# Designing a minibinder against an acyl-CoA thioesterase

The site on this acyl-CoA thioesterase, from an FCB group bacterium, poses a mixed chemical problem. A strand edge offers backbone hydrogen bonds, while nonpolar and charged side chains lie close together around it. A binder has to cover the nonpolar surface without stranding the polar groups.

Target sequence: MGFARRETGERDVASVSPADFAENQKVTVRVRYADTDRMGVVYHANYFAFFESGRTELIRRLWKPYAHLEREGLILPIVEAGCRYHRGAEYDDLLTVCTRIAAVTGARLRFDYAIFRGLEADPLVTGFTVHCFTDRTGKPRRIPPEFMAVLQPYLT

Starting binder, 74 residues: GNGGFSVYIRLDEDGSEITVEVEDPDGQLDPTELLEVALAFLKAFKKQVSGNPKAKAAAQEEIDEVEKELEERQ

Predicted starting complex, target first:
Amino acid sequence: MGFARRETGERDVASVSPADFAENQKVTVRVRYADTDRMGVVYHANYFAFFESGRTELIRRLWKPYAHLEREGLILPIVEAGCRYHRGAEYDDLLTVCTRIAAVTGARLRFDYAIFRGLEADPLVTGFTVHCFTDRTGKPRRIPPEFMAVLQPYLT
Amino acid sequence: GNGGFSVYIRLDEDGSEITVEVEDPDGQLDPTELLEVALAFLKAFKKQVSGNPKAKAAAQEEIDEVEKELEERQ
């Protein structure tokens, strides 16, 4: 009798706190006016840009810059994403963008995200992205062995 | 409170269609705001699928539909 969580398509991130993330899983972002609407509140879609910052930095820290992977013909387009907004971030907030690898299955890679403001224990925003590994033409491909080795400690 | 709202976007298995859903149990968004949120996320998602031409086209089709609906409400 299975736990109903699917390896892809899962809409929610489990409840988390800053202590659940290692330092190499965190990046800080100071909110700028360019991130916000006229009232100084971060545009909802702009959190995907914050997620991207977290994920690309995590990949850089664990292996190498994502731009290098793309030049080598390994593309990670998103096939699924979700975002839950509890509270909005505002101009000049200092955010911690926490990112971790949640699952690797076949040709798919899932990242989970949580964004915290200052020292607050509860996240402002949580989310996830699911990526499918492809070549430059969009054809699915297997995760390369050297990348799988980087991901191995994060597998269950 | 603990409410808030959620956005979910998924590409179907063959890459030809996109599903976007906005869940707003506390009624924080009026119908026009719901469409505007969906549109913003579709545009962000399209940017993130840059290596998948089929998905970019599917995202653009959905963007066009939402923009048409928004235009009709104005």

All structures and binding effects here are computed, not measured.

The binder's first strand pairs with the target strand spanning V79 to Y85, and its helix lies against target H44, A45, F48 and I78. Each candidate carries mutations in the binder and is compared with the reference, the best design so far.

## G3N and L11R

Q: What do G3N and L11R do to the starting design?

A: They are predicted to be neutral. Binder N3 hydrogen-bonds to target R84 through backbone. Binder R11 keeps leucine's pairing and contact with target V79 and bonds to the I78 backbone, while binder F45 loses V79. The reference stands.

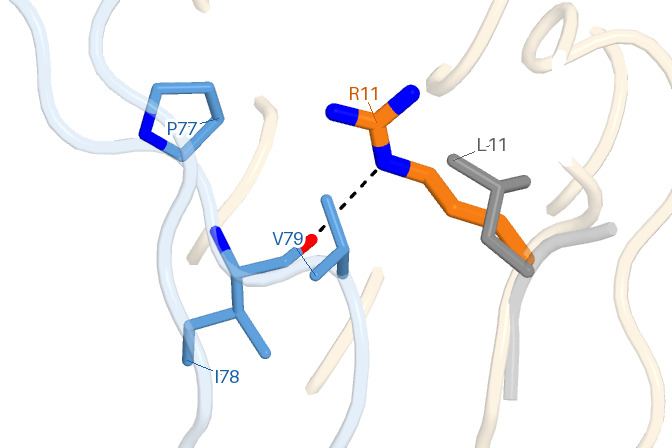
L11R near target P77, I78 and V79, with the old side chain gray, the new one orange and target residues blue. Dashes in these pictures mark polar contacts in a single prediction; some don't hold up in repeat predictions, and the text doesn't count them.

## G3A and E23K

Q: How do G3A and E23K fare?

A: Predicted affinity is essentially unchanged, so neither is kept. Binder A3 only grazes the target, as glycine does. Lysine at position 23 forfeits the salt bridge to target R11, suggesting that this ion pair is dispensable.

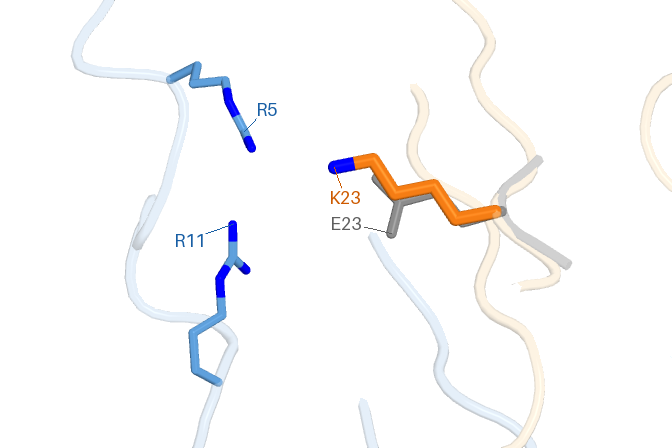
E23K with target R5 and R11.

## I9A, A44G and F45W

Q: What follows from combining I9A, A44G and F45W?

A: The modelled interaction gets stronger, and this becomes the reference. Binder W45 retains phenylalanine's contacts with target I78 and V79 and extends to E80 and A81. Binder A9 keeps the backbone bond to A81, while G44 largely gives up contact with target F48. The smaller residues may make room for the broad indole ring, but no mutation can be credited alone.

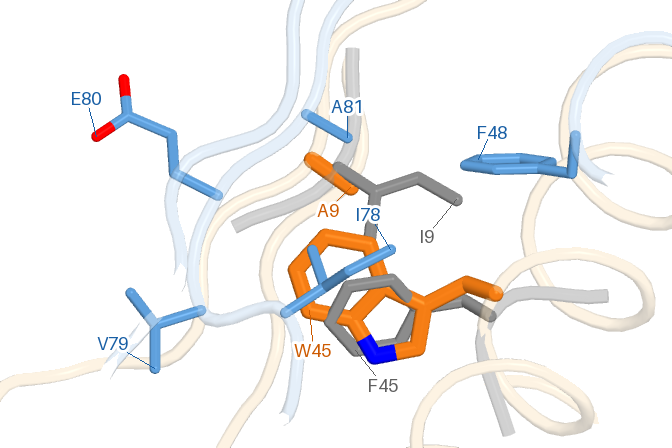
F45W and I9A beside target F48 and I78 to A81.

## W45V and N52F

Q: How does the design respond to W45V and N52F?

A: It comes out behind in the prediction, and both are dropped. Binder V45 touches target F48 but abandons the stretch from I78 to A81. The binder shifts, and its Y8 loses target E80. Binder F52 gains contact with target I75, P77, T134 and G138, which apparently cannot make up for the missing indole.

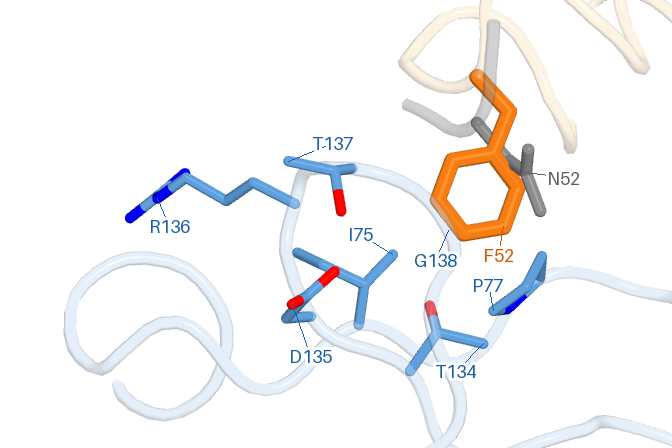
N52F among target I75, P77, T134 and G138.

## G1P and Y8H

Q: Do G1P and Y8H change anything?

A: Predicted affinity holds steady, and so does the reference. Like tyrosine, binder H8 hydrogen-bonds to target E80 and rests against F128, so either polar ring seems to serve. Binder P1 merely brushes the target.

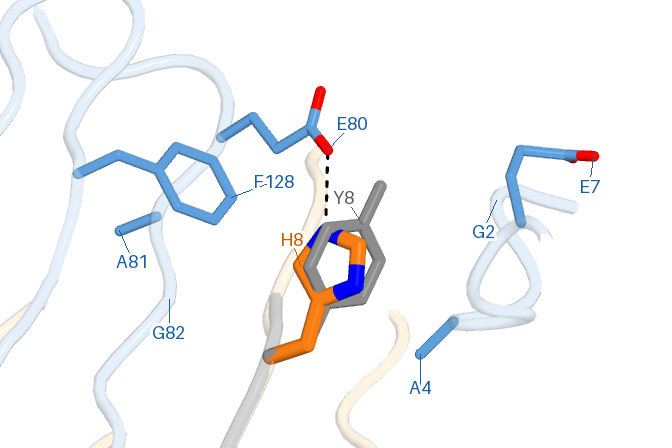
Y8H near target E80 and F128.

## Q48P and N52R

Q: What is the effect of Q48P with N52R?

A: The pair is predicted to weaken binding greatly and is discarded. Binder Q48 touches target F48 and I78 and hydrogen-bonds to E52 and R55; proline does none of this and probably distorts the helix. Binder R52 meets target P77, but the binder has shifted.

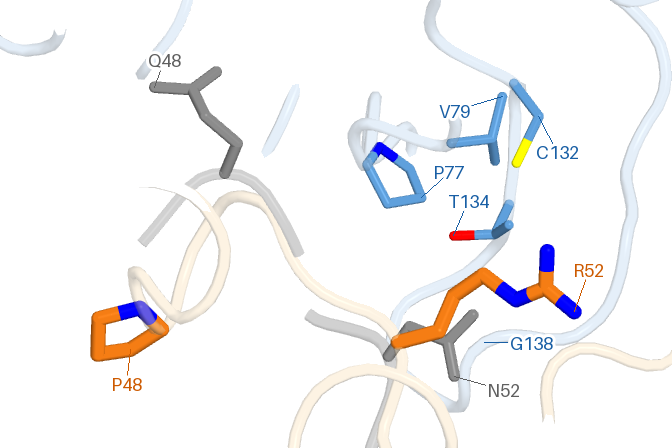
Q48P and N52R near target P77, V79 and T134, with the old binder laid onto the new pose.

## G3Y and L11M

Q: Where do G3Y and L11M leave the design?

A: It comes out level in the prediction, and neither is adopted. Methionine reproduces leucine's contacts with target V79. Binder Y3 spreads over target H44 and Y85 to G88 and pairs with the H86 backbone. The contacts do not explain why this brings no gain.

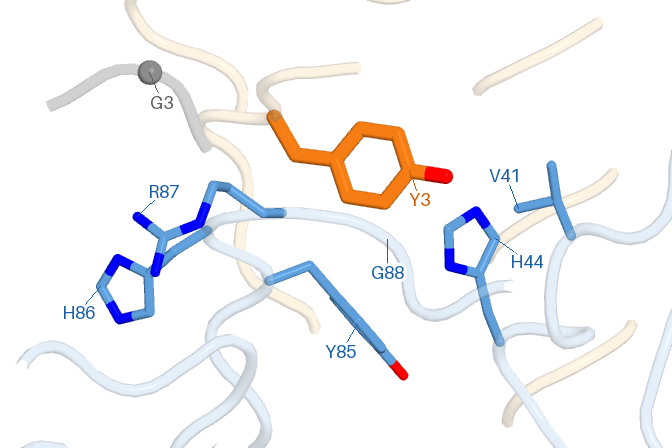
G3Y near target H44 and Y85 to G88, with the old binder laid onto the new pose.

## F5W and L11F

Q: What happens with F5W and L11F?

A: Predicted affinity decreases sharply, so the reference stays. Both residues keep their predecessors' contacts, binder W5 with target H44 and Y85 and binder F11 with V79. Elsewhere, binder W45 loses target A81, and binder Q48 loses its bonds to E52 and R55. The added bulk may disturb the helix's seating, though either mutation could be responsible.

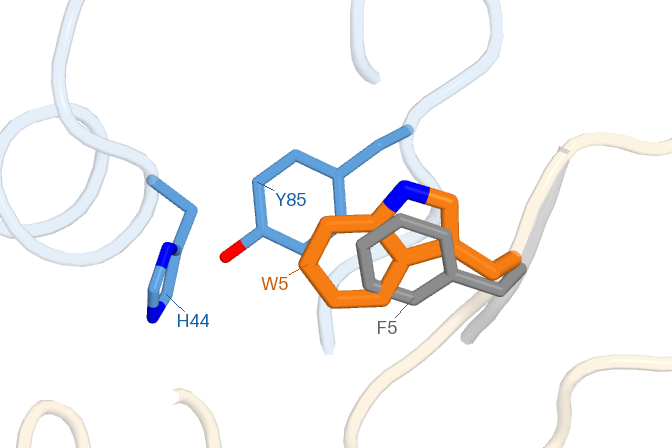
F5W beside target H44 and Y85.

## F5Y and A40Q

Q: What do F5Y and A40Q bring?

A: They are predicted to strengthen binding, and both enter the reference. Binder Y5 keeps the ring contacts with target H44 and Y85 and adds a hydrogen bond to H44, plausibly through its hydroxyl. Binder Q40 lies against target H44 and A45, which alanine scarcely reaches. Binder E23 also gains a salt bridge to target R84. The two mutations' contributions cannot be separated.

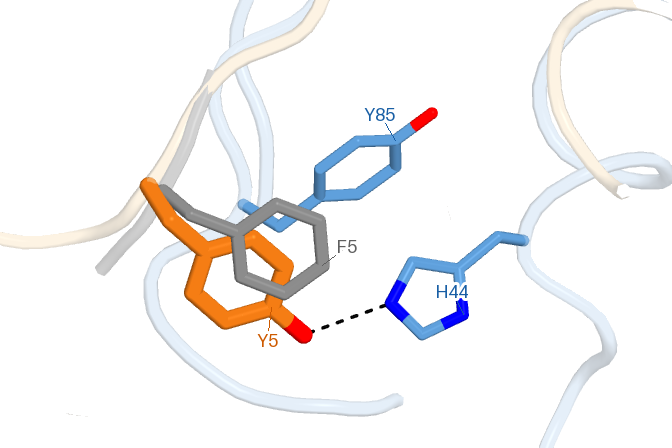
F5Y beside target H44 and Y85.

## G1H, E23D and G51D

Q: How do G1H, E23D and G51D compare with the reference?

A: The trio is predicted to be neutral and is set aside. Binder D23 preserves the salt bridge to target R84, and H1 finds no lasting partner. Binder D51 comes near the like-charged target E70 with no evident net penalty.

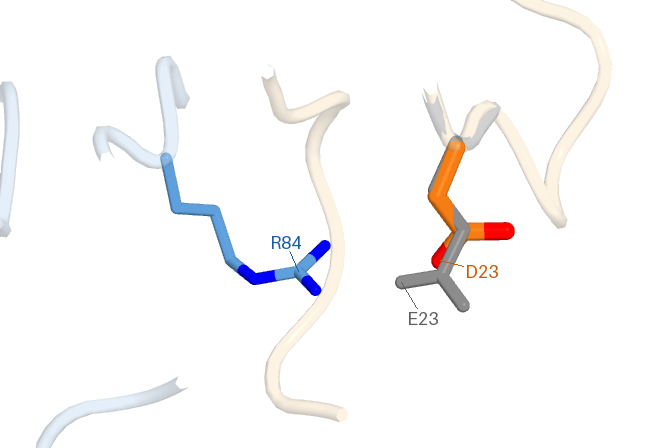
E23D with target R84.

## Y5F and F41Q

Q: What comes of Y5F and F41Q?

A: The modelled interaction gets much weaker, and neither is kept. Binder F5 lacks the hydrogen bond to target H44. Binder F41 covers target F48, A81, G82 and C83, whereas glutamine retains only F48. Earlier references manage with F5, so replacing the ring at 41 with a polar amide is the likelier main cause.

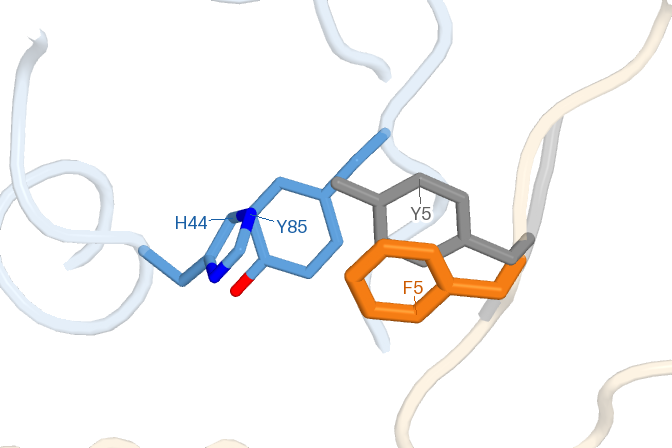
Y5F beside target H44 and Y85.

## K43E and N52F

Q: What is the result of K43E and N52F?

A: Predicted binding hardly moves, leaving the reference in place. Binder position 43 has no lasting target contact with either charge. Binder F52 settles against target I75, P77 and G138 without apparent benefit. Its tolerance here points to W45V as the cause of the earlier decline.

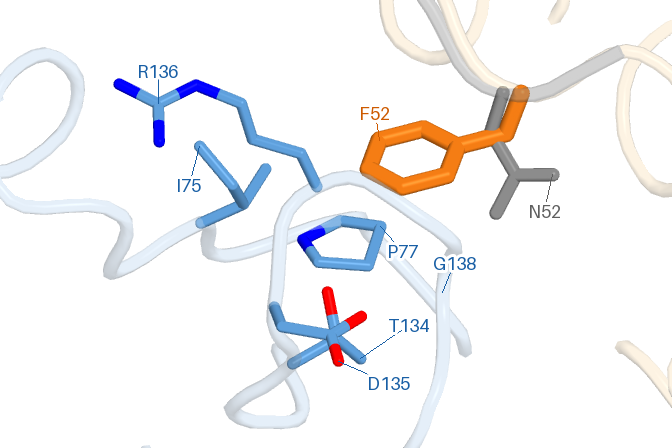
N52F near target I75, P77 and G138.

## G51D and N52F

Q: And what if N52F is paired with G51D?

A: This candidate ties in the prediction and is not carried forward. Binder D51 holds no target residue, F52 again meets target I75, P77 and G138, and binder W45 loses target F48. Extra contact from this loop seems to matter little.

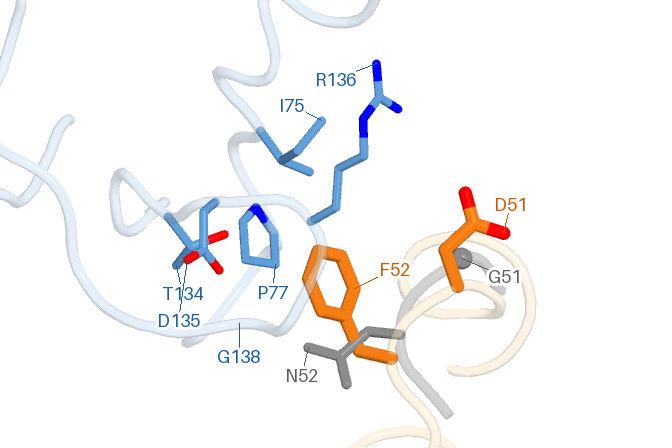
N52F and G51D near target I75, P77 and G138.

## N2P, E23D and L34I

Q: What do N2P, E23D and L34I achieve?

A: The modelled interaction is about as strong as before, and the reference remains. Binder P2 leans on target R84, while D23 now only skims it, again suggesting that a salt bridge from this position is optional. Binder I34, like leucine, stays clear of the target.

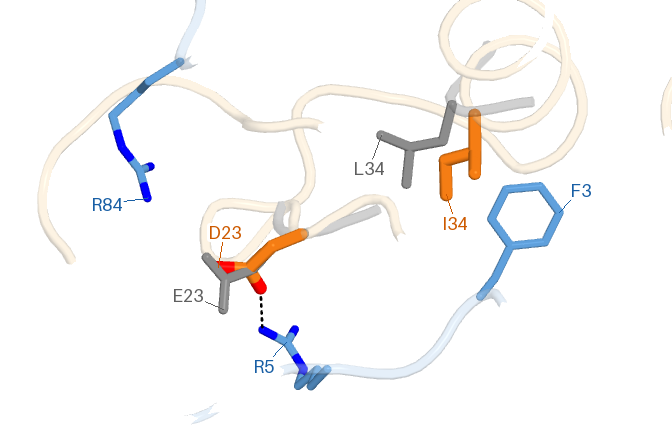
E23D and L34I with target F3, R5 and R84.

## G3R, Q40E and G44P

Q: How are G3R, Q40E and G44P received?

A: They are predicted to be strongly deleterious and are dropped. Binder R3 keeps the backbone bond to target R84, and E40 adds bonds to the backbone of target H44 and A45. Yet the binder shifts, its F41 losing target G82 and its W45 losing target F48. P44 makes as little contact as glycine, but proline lacks the amide hydrogen a helix needs and is a plausible culprit.

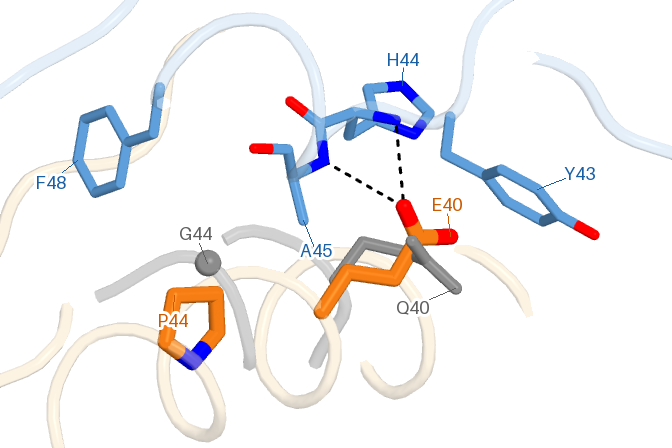
Q40E and G44P beside target Y43, H44, A45 and F48.

## L11W, F41V and Q48L

Q: What do L11W, F41V and Q48L do together?

A: The candidate falls far behind in the prediction and is discarded. Binder W11 keeps leucine's contacts with target V79, but V41 trades the patch of target F48, A81, G82 and C83 for H44. Binder L48 still touches target F48 and I78 but cannot hydrogen-bond to E52 or R55. Both losses probably count, and bulk at 11 may too.

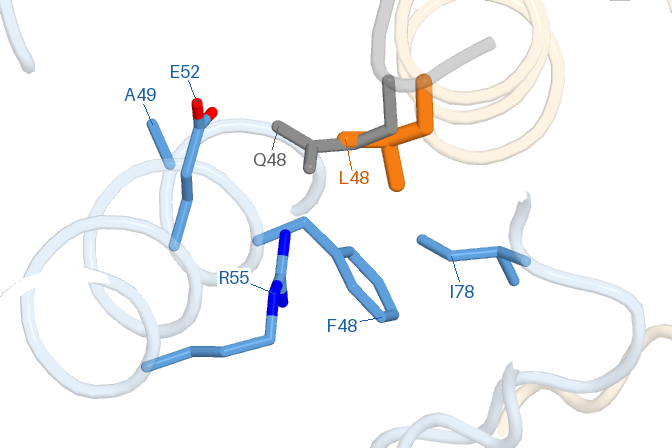
Q48L among target F48, E52, R55 and I78.

## Y5S, E21R and Q48L

Q: What is the outcome of Y5S, E21R and Q48L?

A: Predicted affinity drops steeply, so none is retained. Binder S5 keeps backbone pairing with target Y85 but loses the ring contacts and the bond to H44. Binder R21 swaps a salt bridge with target R11 for one with E7. Binder L48 again leaves target E52 and R55 without its hydrogen bonds, and the pose moves. The blame cannot be apportioned.

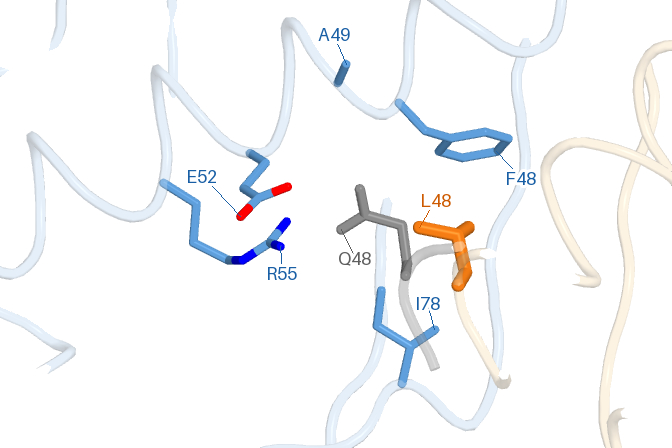
Q48L with target F48, A49, E52, R55 and I78.

## The overall best design

The best design carries F5Y, I9A, A40Q, A44G and F45W. It is predicted to bind far more strongly than the start, and its interface is modelled with confidence.

Final sequence: GNGGYSVYARLDEDGSEITVEVEDPDGQLDPTELLEVALQFLKGWKKQVSGNPKAKAAAQEEIDEVEKELEERQ

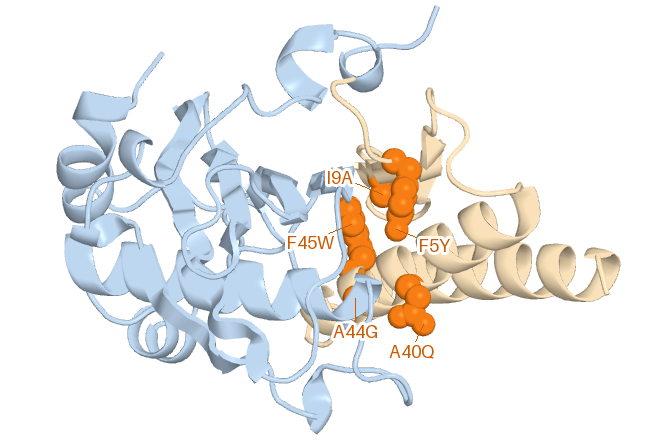
The final complex, with the target pale blue, the binder pale orange and side chains that differ from the start as orange spheres.

## What this target wants

The predictions favor a strand whose positions 5, 7, 9 and 11 pair with the backbone of target Y85, C83, A81 and V79. Binder position 5 suits a ring beside target H44, with tyrosine favored in combination with Q40. Position 8 accepts tyrosine or histidine facing target E80, and position 11 accepts leucine, methionine or arginine.

On the binder's helix, the predictions favor F41 and W45, alongside small residues at 9 and 44, to cover target F48 and the strand from I78 to C83. Glutamine at 48 suits the boundary where that nonpolar surface meets target E52 and R55.

Most mutations are tested in combination, so the warnings are inferences. The predictions argue against proline in the helix, smaller side chains at 41 or 45, serine or tryptophan at 5, aromatic bulk at 11 and loss of the amide at 48. Extra loop contacts at 3 or 52 bring no predicted gain, and the charge at 23 or 43 appears to matter little.